Side-chain replacements in a minibinder against a gamma-glutamylcyclotransferase family protein

The target is a gamma-glutamylcyclotransferase family protein from Hexapoda.

Target sequence: MYVFVYGTLKRGCPNHYVIENKDNGAAEYVSDGKTKDLFPLIVTTKYEVPFLLDKRGHGKNVSGEIYKIDDKMLQFLDKFEHNPDVYIREEAEIEIIPPTNGHPKTVTAWIFVFHSFRDDLLDEEYFENYICNNYDVLRSISGKVSPEERKQLLDTLRKEIGS

Starting binder: GPPSRRERLERDRREFRRQAEALRRARDEERRAAAALGDEEAAERHLRAARRRLSSQVVDLILELFAKGLQSEFSEEIERALQ

Structure prediction before any mutation:
């Protein structure tokens, strides 16, 4: 099965170590990708935290990475993203980048989208691609939180972020 | 000599409390300013605008605390900052 990652799970980003940890399951990089549908990718707070909002049809075609994963890794990511309480796992069509032999090719992949956010978050700037400029800070947070503390932080951010 | 772990924790706790208290005072000032307007609709607009500004600062303060690894030791302080 495939997963598409667009934020902190990407290579060079603070949570990528989760994908690389074989204790979490199997994951193999397939290619870069771009969503066929529009999604709102918001980057907010002073540490530039990314959120892909559960509002398909709005925003931009979002860039990211496609991984082939097993069931063990999918179950781990469900826990890591607190599906369905904080993120919800949905299917999306992902265009493979670059095209193979000049022909566009897509795969169906799982994505994790942030839901139950404040409506004024939709007034924020929409991004096509997340670039991590705050690796050390965000990696420090990720390395020091329990799953319960991470959920607490995400619930707090969901409640408070927005214009 | 350099401060002990306990001394560093107490210093960080005092600084977090100072910033959280400043935000709480700012919220109270905005409530008082809204009440002084005498118009319920104007007061509501004032409080919505104040909320947007102050929530951003609360989030940033909490993220800084998590970045220092202090979230478990300062859980009461986090809860207080969100009031």
């Amino acid at each position: 099965m495939y997963v598409f990652v667009y934020g902190t799970l990407k290579r060079g980003c603070p949570n990528h170590y989760v994908i690389e940890n074989k204790d979490n399951g199997a994951a193999e990089y397939v290619s870069d990708g771009k969503t066929k549908d529009l999604f709102p990718l918001i980057v907010t707070t002073k540490y530039e935290v990314p959120f892909l909002l559960d509002k398909r049809g709005h925003g931009k075609n979002v860039s990211g990475e496609i991984y082939k994963i097993d069931d063990k890794m999918l179950q781990f990511l469900d826990k890591f993203e607190h599906n369905p309480d904080v993120y919800i796992r949905e299917e999306a069509e992902i265009e493979i980048i670059p095209p193979t032999n000049g022909h566009p090719k897509t795969v169906t992949a799982w994505i994790f989208v942030f839901h139950s956010f404040r409506d004024d978050l939709l007034d924020e700037e929409y991004f096509e691609n997340y670039i991590c400029n705050n690796y050390d800070v965000l990696r420090s947070i990720s390395g020091k939180v329990s799953p319960e503390e991470r959920k607490q932080l995400l619930d707090t951010l969901r409640k408070e972020i927005g214009s | 000599g350099p401060p002990s772990r306990r001394e560093r924790l107490e210093r960080d706790r005092r600084e977090f409390r100072r910033q959280a208290e400043a935000l709480r005072r700012a919220r109270d000032e905005e409530r008082r300013a809204a009440a002084a307007l005498g118009d319920e609709e104007a007061a509501e607009r004032h409080l919505r605008a104040a909320r947007r500004r102050l929530s951003s600062q609360v989030v940033d303060l909490i993220l800084e605390l998590f970045a220092k690894g202090l979230q478990s030791e300062f859980s009461e302080e986090i809860e207080r900052a969100l009031q």

Every structure and binding effect here, however plausible, is computed rather than measured.

Trial 1 makes D60W/F66N/A67H in helix 2 of the starting binder, the first parent. Binder D60 hydrogen-bonds to the backbone of target K46, F66 rests on target I141, V145, E149 and L153, and A67 meets target S140 and I141. Computed binding is far weaker. No reliable pose emerges. Polar asparagine may suit the largely hydrophobic patch poorly, though the replacements cannot be judged separately.

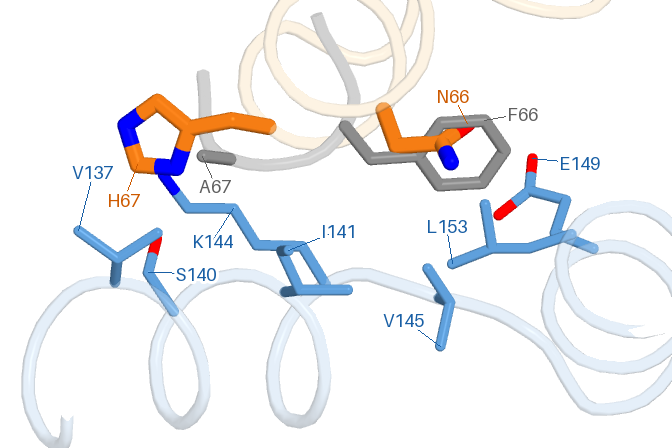
F66N/A67H overlaid on the parent's pose near target I141, V145 and L153, with old side chains gray, new ones orange and target residues blue. The close-ups each come from a single predicted structure, whose polar contacts are dashed; a bond that most other predictions lack is treated as absent in the text.

Trial 2 makes A67Y alone. The alanine touches target I141 and forms a backbone hydrogen bond with target S140. The sequence containing A67Y is predicted to bind much more loosely. Tyrosine reaches target V137, S140 and I141, but the hydrogen bond disappears. The ring may be hard to accommodate with the surrounding binder residues unchanged.

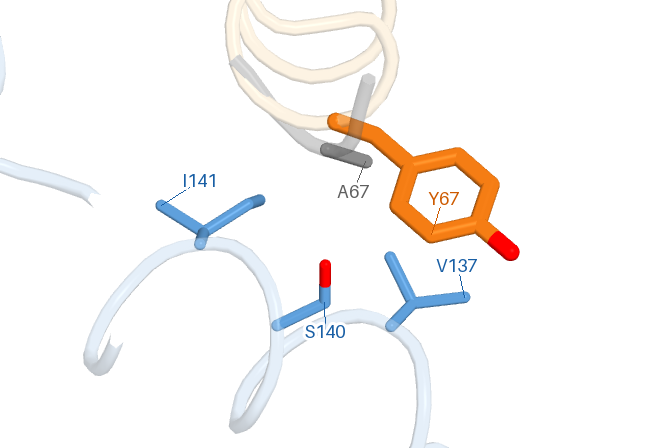
A67Y beside target V137, S140 and I141.

Trial 3 makes D60W/L63Y/F66R. Binder D60 contacts target K46, L63 sits against target T45, Y47 and L153, and F66 covers the patch around target I141. This variant is modelled as a far worse binder than the parent. Its placement is uncertain; extra bulk and a charge among nonpolar groups are both possible causes.

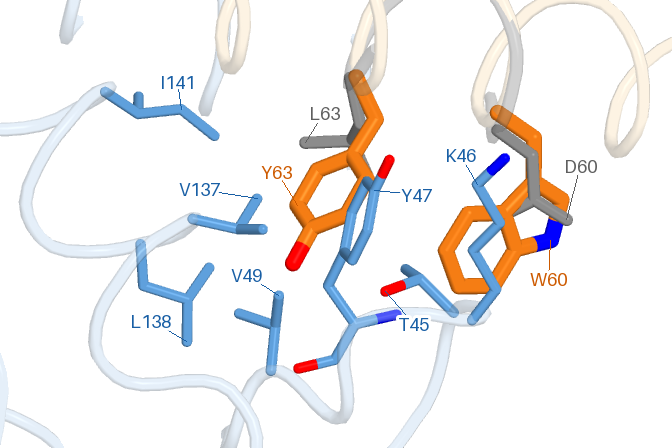
L63Y/D60W overlaid on the parent's pose near target T45, K46 and Y47.

Trial 4 makes I62T/L63V/K68E. Binder I62 grazes target T156, K68 grazes target K144, and L63 lies between target T45, Y47 and L153. Against the parent, the variant is expected to lose heavily on binding. The complex is not confidently modelled. Smaller side chains at binder positions 62 and 63 may leave the contact underfilled.

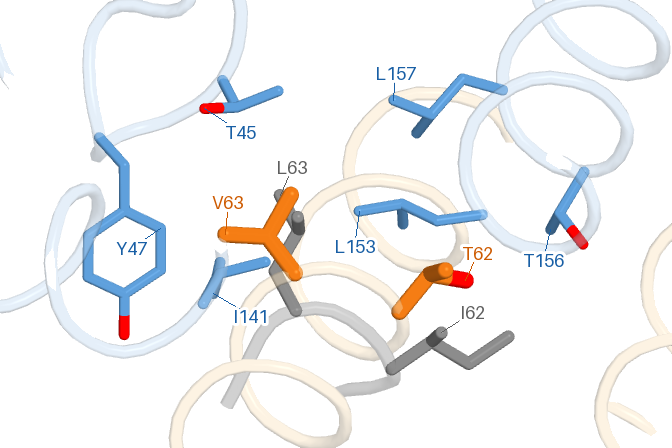
L63V/I62T beside target Y47, L153 and T156.

Trial 5 makes I62M/F66M/A67Y. Binder I62 only skims target T156, F66 contacts target I141, V145, E149 and L153, and A67 adjoins target S140 and I141. The predicted binding outlook is positive, and this variant becomes the parent. Binder M62 now lies against target Q152, L153 and T156, while M66 keeps the phenylalanine's partners. Binder Y67 covers target V137, S140 and I141 and forms a backbone hydrogen bond with target K144.

The pose also shifts. Binder R52 gains a salt bridge to target D120, L54 reaches target I161, and R51 is no longer near the like charge of target R118. Binder S55 loses its hydrogen bond to target E160, and V59 leaves target T45. Since A67Y alone is unfavorable, flexible methionine at one or both positions may let the helix settle where the ring fits.

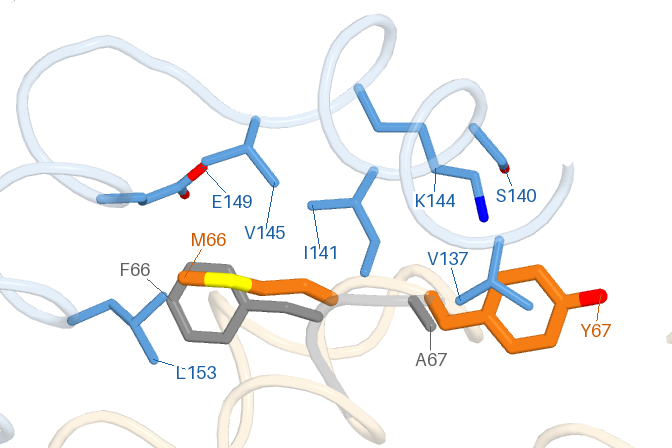
F66M/A67Y beside target V137, I141, K144 and L153.

Trial 6 makes R51T in helix 2, where the arginine touches target I161. The computed result for R51T is weaker binding. Threonine keeps that contact, but binder S55 and L82 both lose contacts with target T156. The local contact does not explain the loss; a small change in seating might.

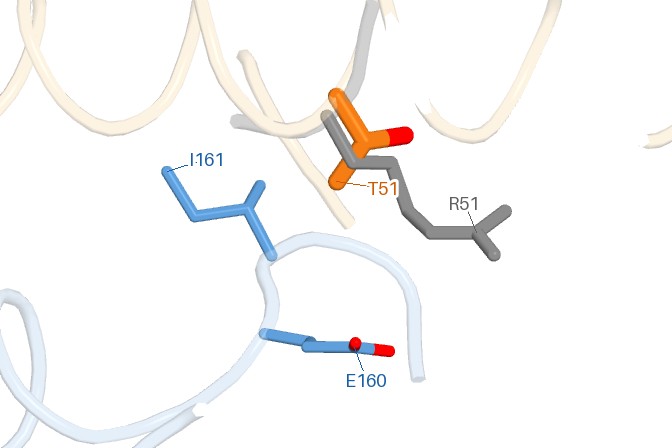
R51T beside target E160 and I161.

Trial 7 makes R52E/M62V/Y67A. Binder R52 pairs with target D120, M62 meets target Q152, L153 and T156, and Y67 covers the surface around target I141. This sequence is predicted to bind far more loosely. No dependable pose results. Glutamate may repel target D120, while the smaller side chains probably give up packing.

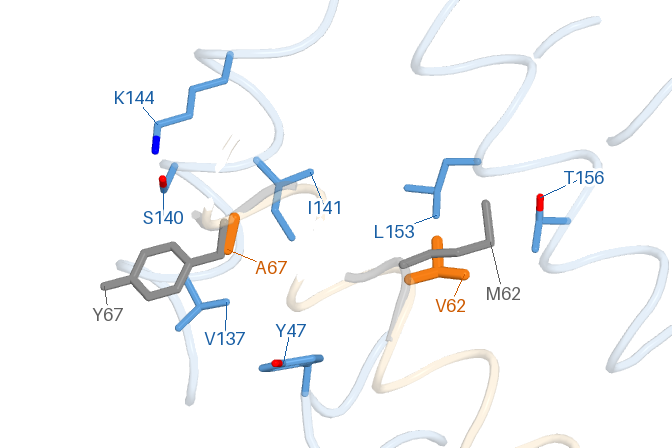
Y67A/M62V beside target V137, I141, L153 and T156.

Trial 8 makes S72R in helix 3, where the serine scarcely reaches target E149. The S72R variant is a better predicted binder than the parent and takes its place. Arginine lies against target E149 and forms a salt bridge with it, and binder S56 gains a hydrogen bond to target R118. A long, positive side chain plausibly suits this acidic neighbor.

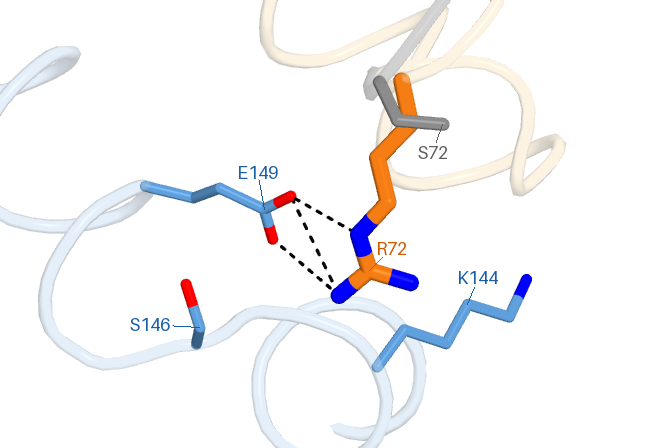
S72R beside target K144, S146 and E149.

Trial 9 makes R72W, replacing the arginine paired with target E149. Against the parent, R72W is expected to lose by a wide margin. The binder has no convincing placement. Tryptophan cannot form the salt bridge, and its rigid ring may crowd this polar site.

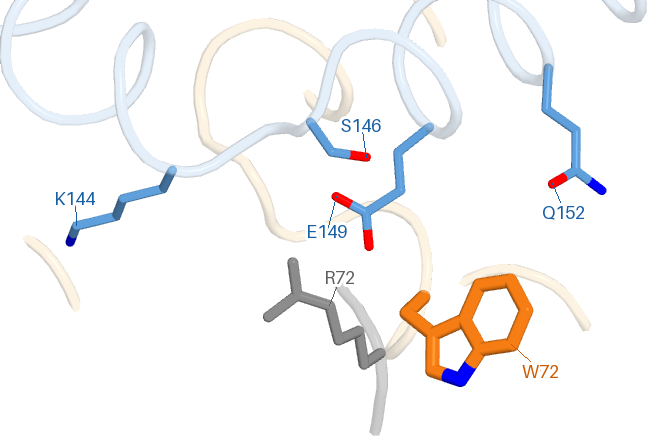
R72W beside target K144, E149 and Q152.

Trial 10 makes R52L/L63P/R72L. Binder R52 forms salt bridges with target D120 and E160, R72 with target E149, and L63 nestles against target T45, Y47 and L153. The computed binding outlook is strongly negative. The pose is unresolved. Proline probably distorts helix 2, and neither leucine can pair with an acid.

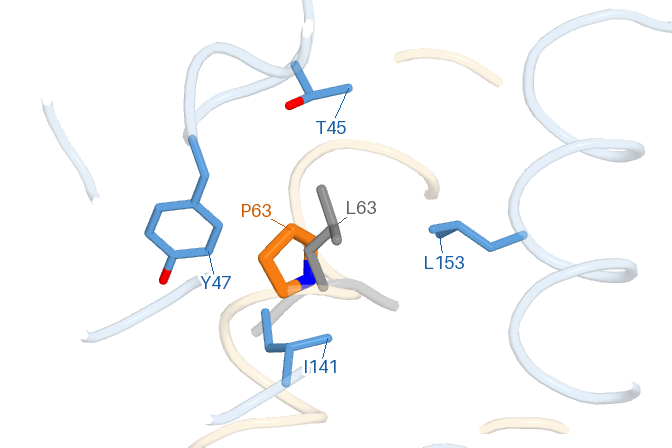
L63P overlaid on the parent's pose near target T45, Y47 and L153.

Trial 11 makes E64Y in helix 2, where the glutamate forms a salt bridge with target K46. Computed binding for E64Y is far weaker. No trustworthy pose remains. This single replacement suggests that the charge pair matters, although the ring's bulk could also interfere.

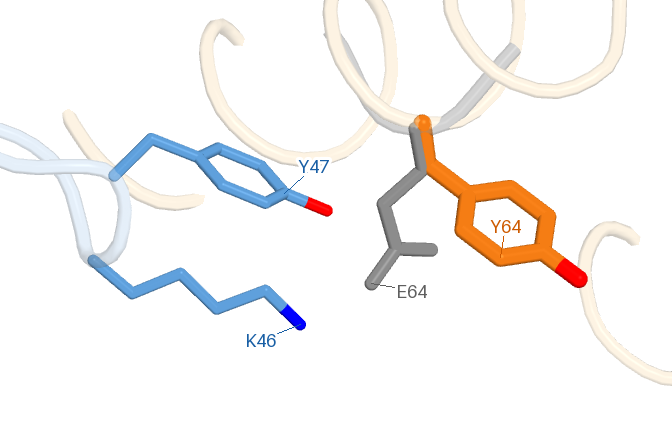
E64Y beside target K46 and Y47.

Trial 12 makes R31K/L47M/Q71M. Binder R31 in helix 1 and L47 in helix 2 have no lasting target contact, while Q71 in helix 3 hydrogen-bonds to target E149. This sequence is predicted to bind about as tightly as the parent, which is retained. Binder M71 still touches target E149, without the hydrogen bond. Binder R72 loses its salt bridge, and L54 leaves target I161. The contacts do not explain the tie, which suggests that these polar links to target E149 are not indispensable.

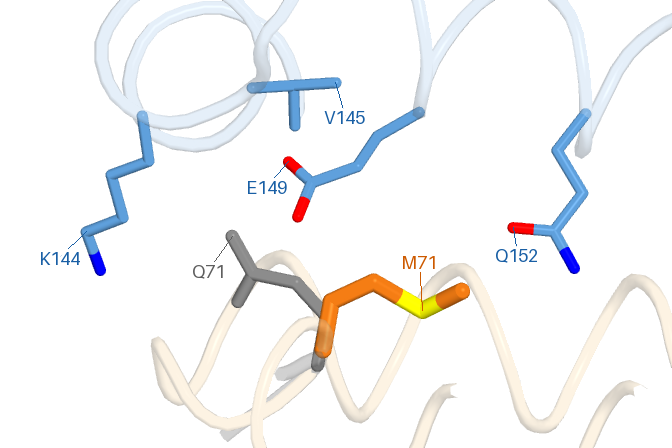
Q71M beside target V145, E149 and Q152.

Trial 13 makes L63D, replacing the leucine that contacts target T45, Y47 and L153. The L63D variant is modelled as a much worse binder than the parent. It cannot be placed reliably. Burying a short, charged side chain here likely costs hydration as well as hydrophobic contact.

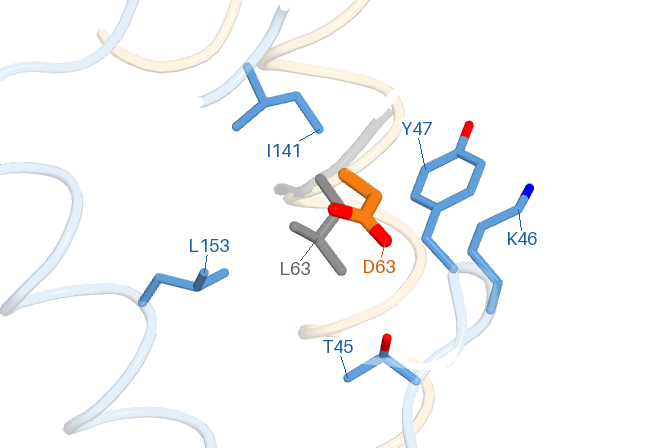
L63D overlaid on the parent's pose near target T45, Y47 and L153.

Trial 14 makes R52L/V58I/Y67R. Binder R52 pairs with target D120 and E160, V58 touches target T156, and Y67 rests on target V137, S140 and I141. Against the parent, the variant loses heavily on predicted binding. Its pose is uncertain. Lost salt bridges and a charge beside nonpolar target residues could each contribute.

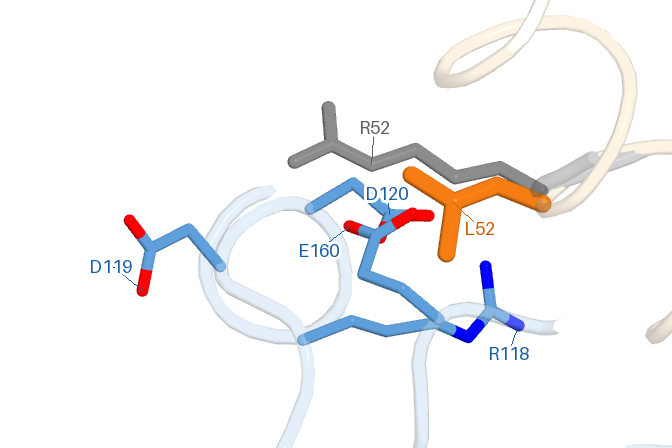
R52L overlaid on the parent's pose near target R118, D120 and E160.

Trial 15 makes R52F/S55Q/Q71N. Binder R52 contacts target R118 and pairs with target D120 and E160. Binder S55 touches target I161 and hydrogen-bonds to the target T156 backbone, and Q71 hydrogen-bonds to target E149. The modelled binding outlook is positive, and the variant becomes the parent.

Binder F52 lies against target R118, D120 and E160, with a backbone hydrogen bond to R118. Binder Q55 keeps the serine's contacts and adds target R118 and a hydrogen bond to the target K159 backbone, while N71 keeps the bond to target E149. Binder R48 gains salt bridges with target D119 and E160, though L54 leaves target I161. The ring may supply packing while R48 takes over charge pairing, but no replacement can be credited alone.

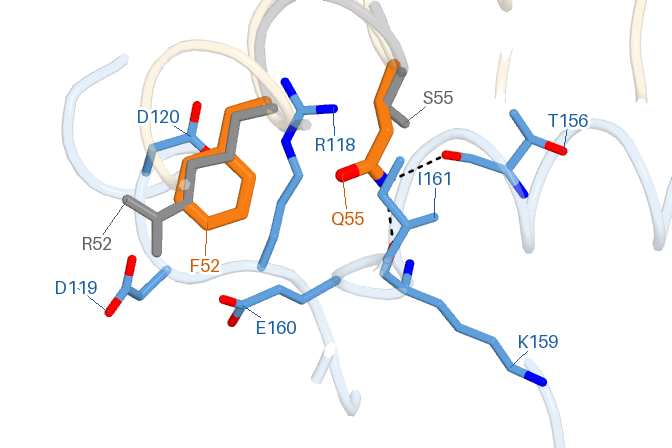
R52F/S55Q beside target R118, D120, K159 and E160.

Trial 16 makes R48Y/R51M/S56Q. Binder R48 pairs with target D119 and E160, R51 hydrogen-bonds to the target I161 backbone, and S56 to target R118. The computed result is far weaker binding, so the parent stays. No credible pose emerges, possibly because both arginines' polar links are removed together.

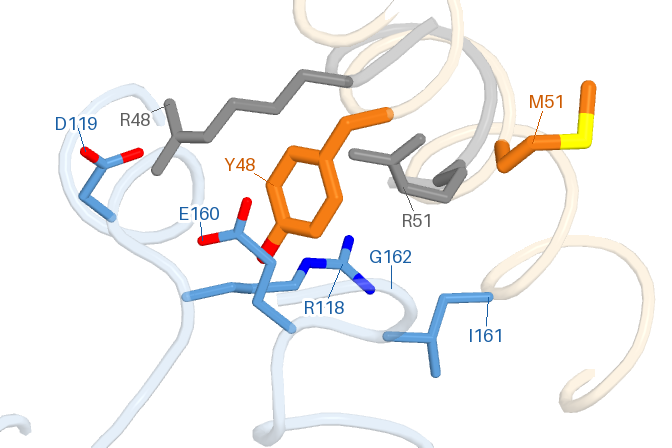
R48Y/R51M overlaid on the parent's pose near target D119, E160 and I161.

The best design comes from trial 15 and carries R52F/S55Q/I62M/F66M/A67Y/Q71N/S72R. It has a confidently modelled interface and is predicted to bind far better than the start.

Final binder: GPPSRRERLERDRREFRRQAEALRRARDEERRAAAALGDEEAAERHLRAARFRLQSQVVDLMLELMYKGLNREFSEEIERALQ

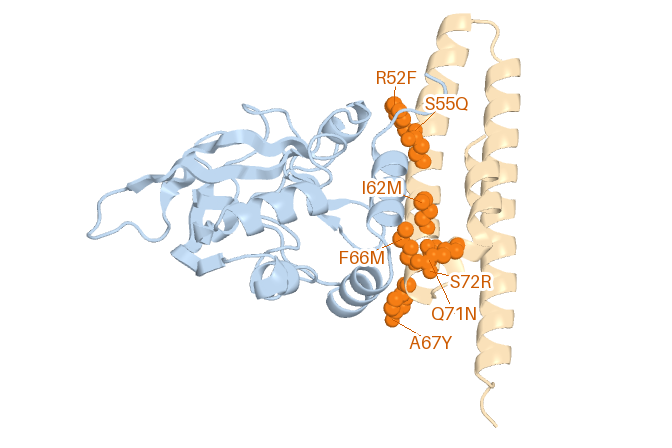
The final complex, with the target pale blue, the binder pale orange and side chains that differ from the start as orange spheres.

The predictions favor a hydrophobic face on binder helix 2. Binder V59, M62, L63 and M66 gather around target L153, with L63 also reaching target T45 and Y47, and Y67 covering target V137 and I141. That tyrosine is favored together with the two methionines, but not alone in the starting binder.

Around this face, the predictions favor complementary charges: binder E64 against target K46, R48 against target D119 and E160, and, less strictly, R72 against target E149. Binder R51, Q55, S56, D60 and N71 supply hydrogen bonds. Binder position 52 accepts an aromatic ring, at least alongside Q55 and N71.

The clearest things to avoid in the binder, judging from single replacements, are aspartate at 63, tyrosine at 64, tryptophan at 72 and, less severely, threonine at 51. Polar or charged residues at 66, smaller ones at 62, proline at 63 and tryptophan at 60 are also suspect, although they appear only in combined replacements.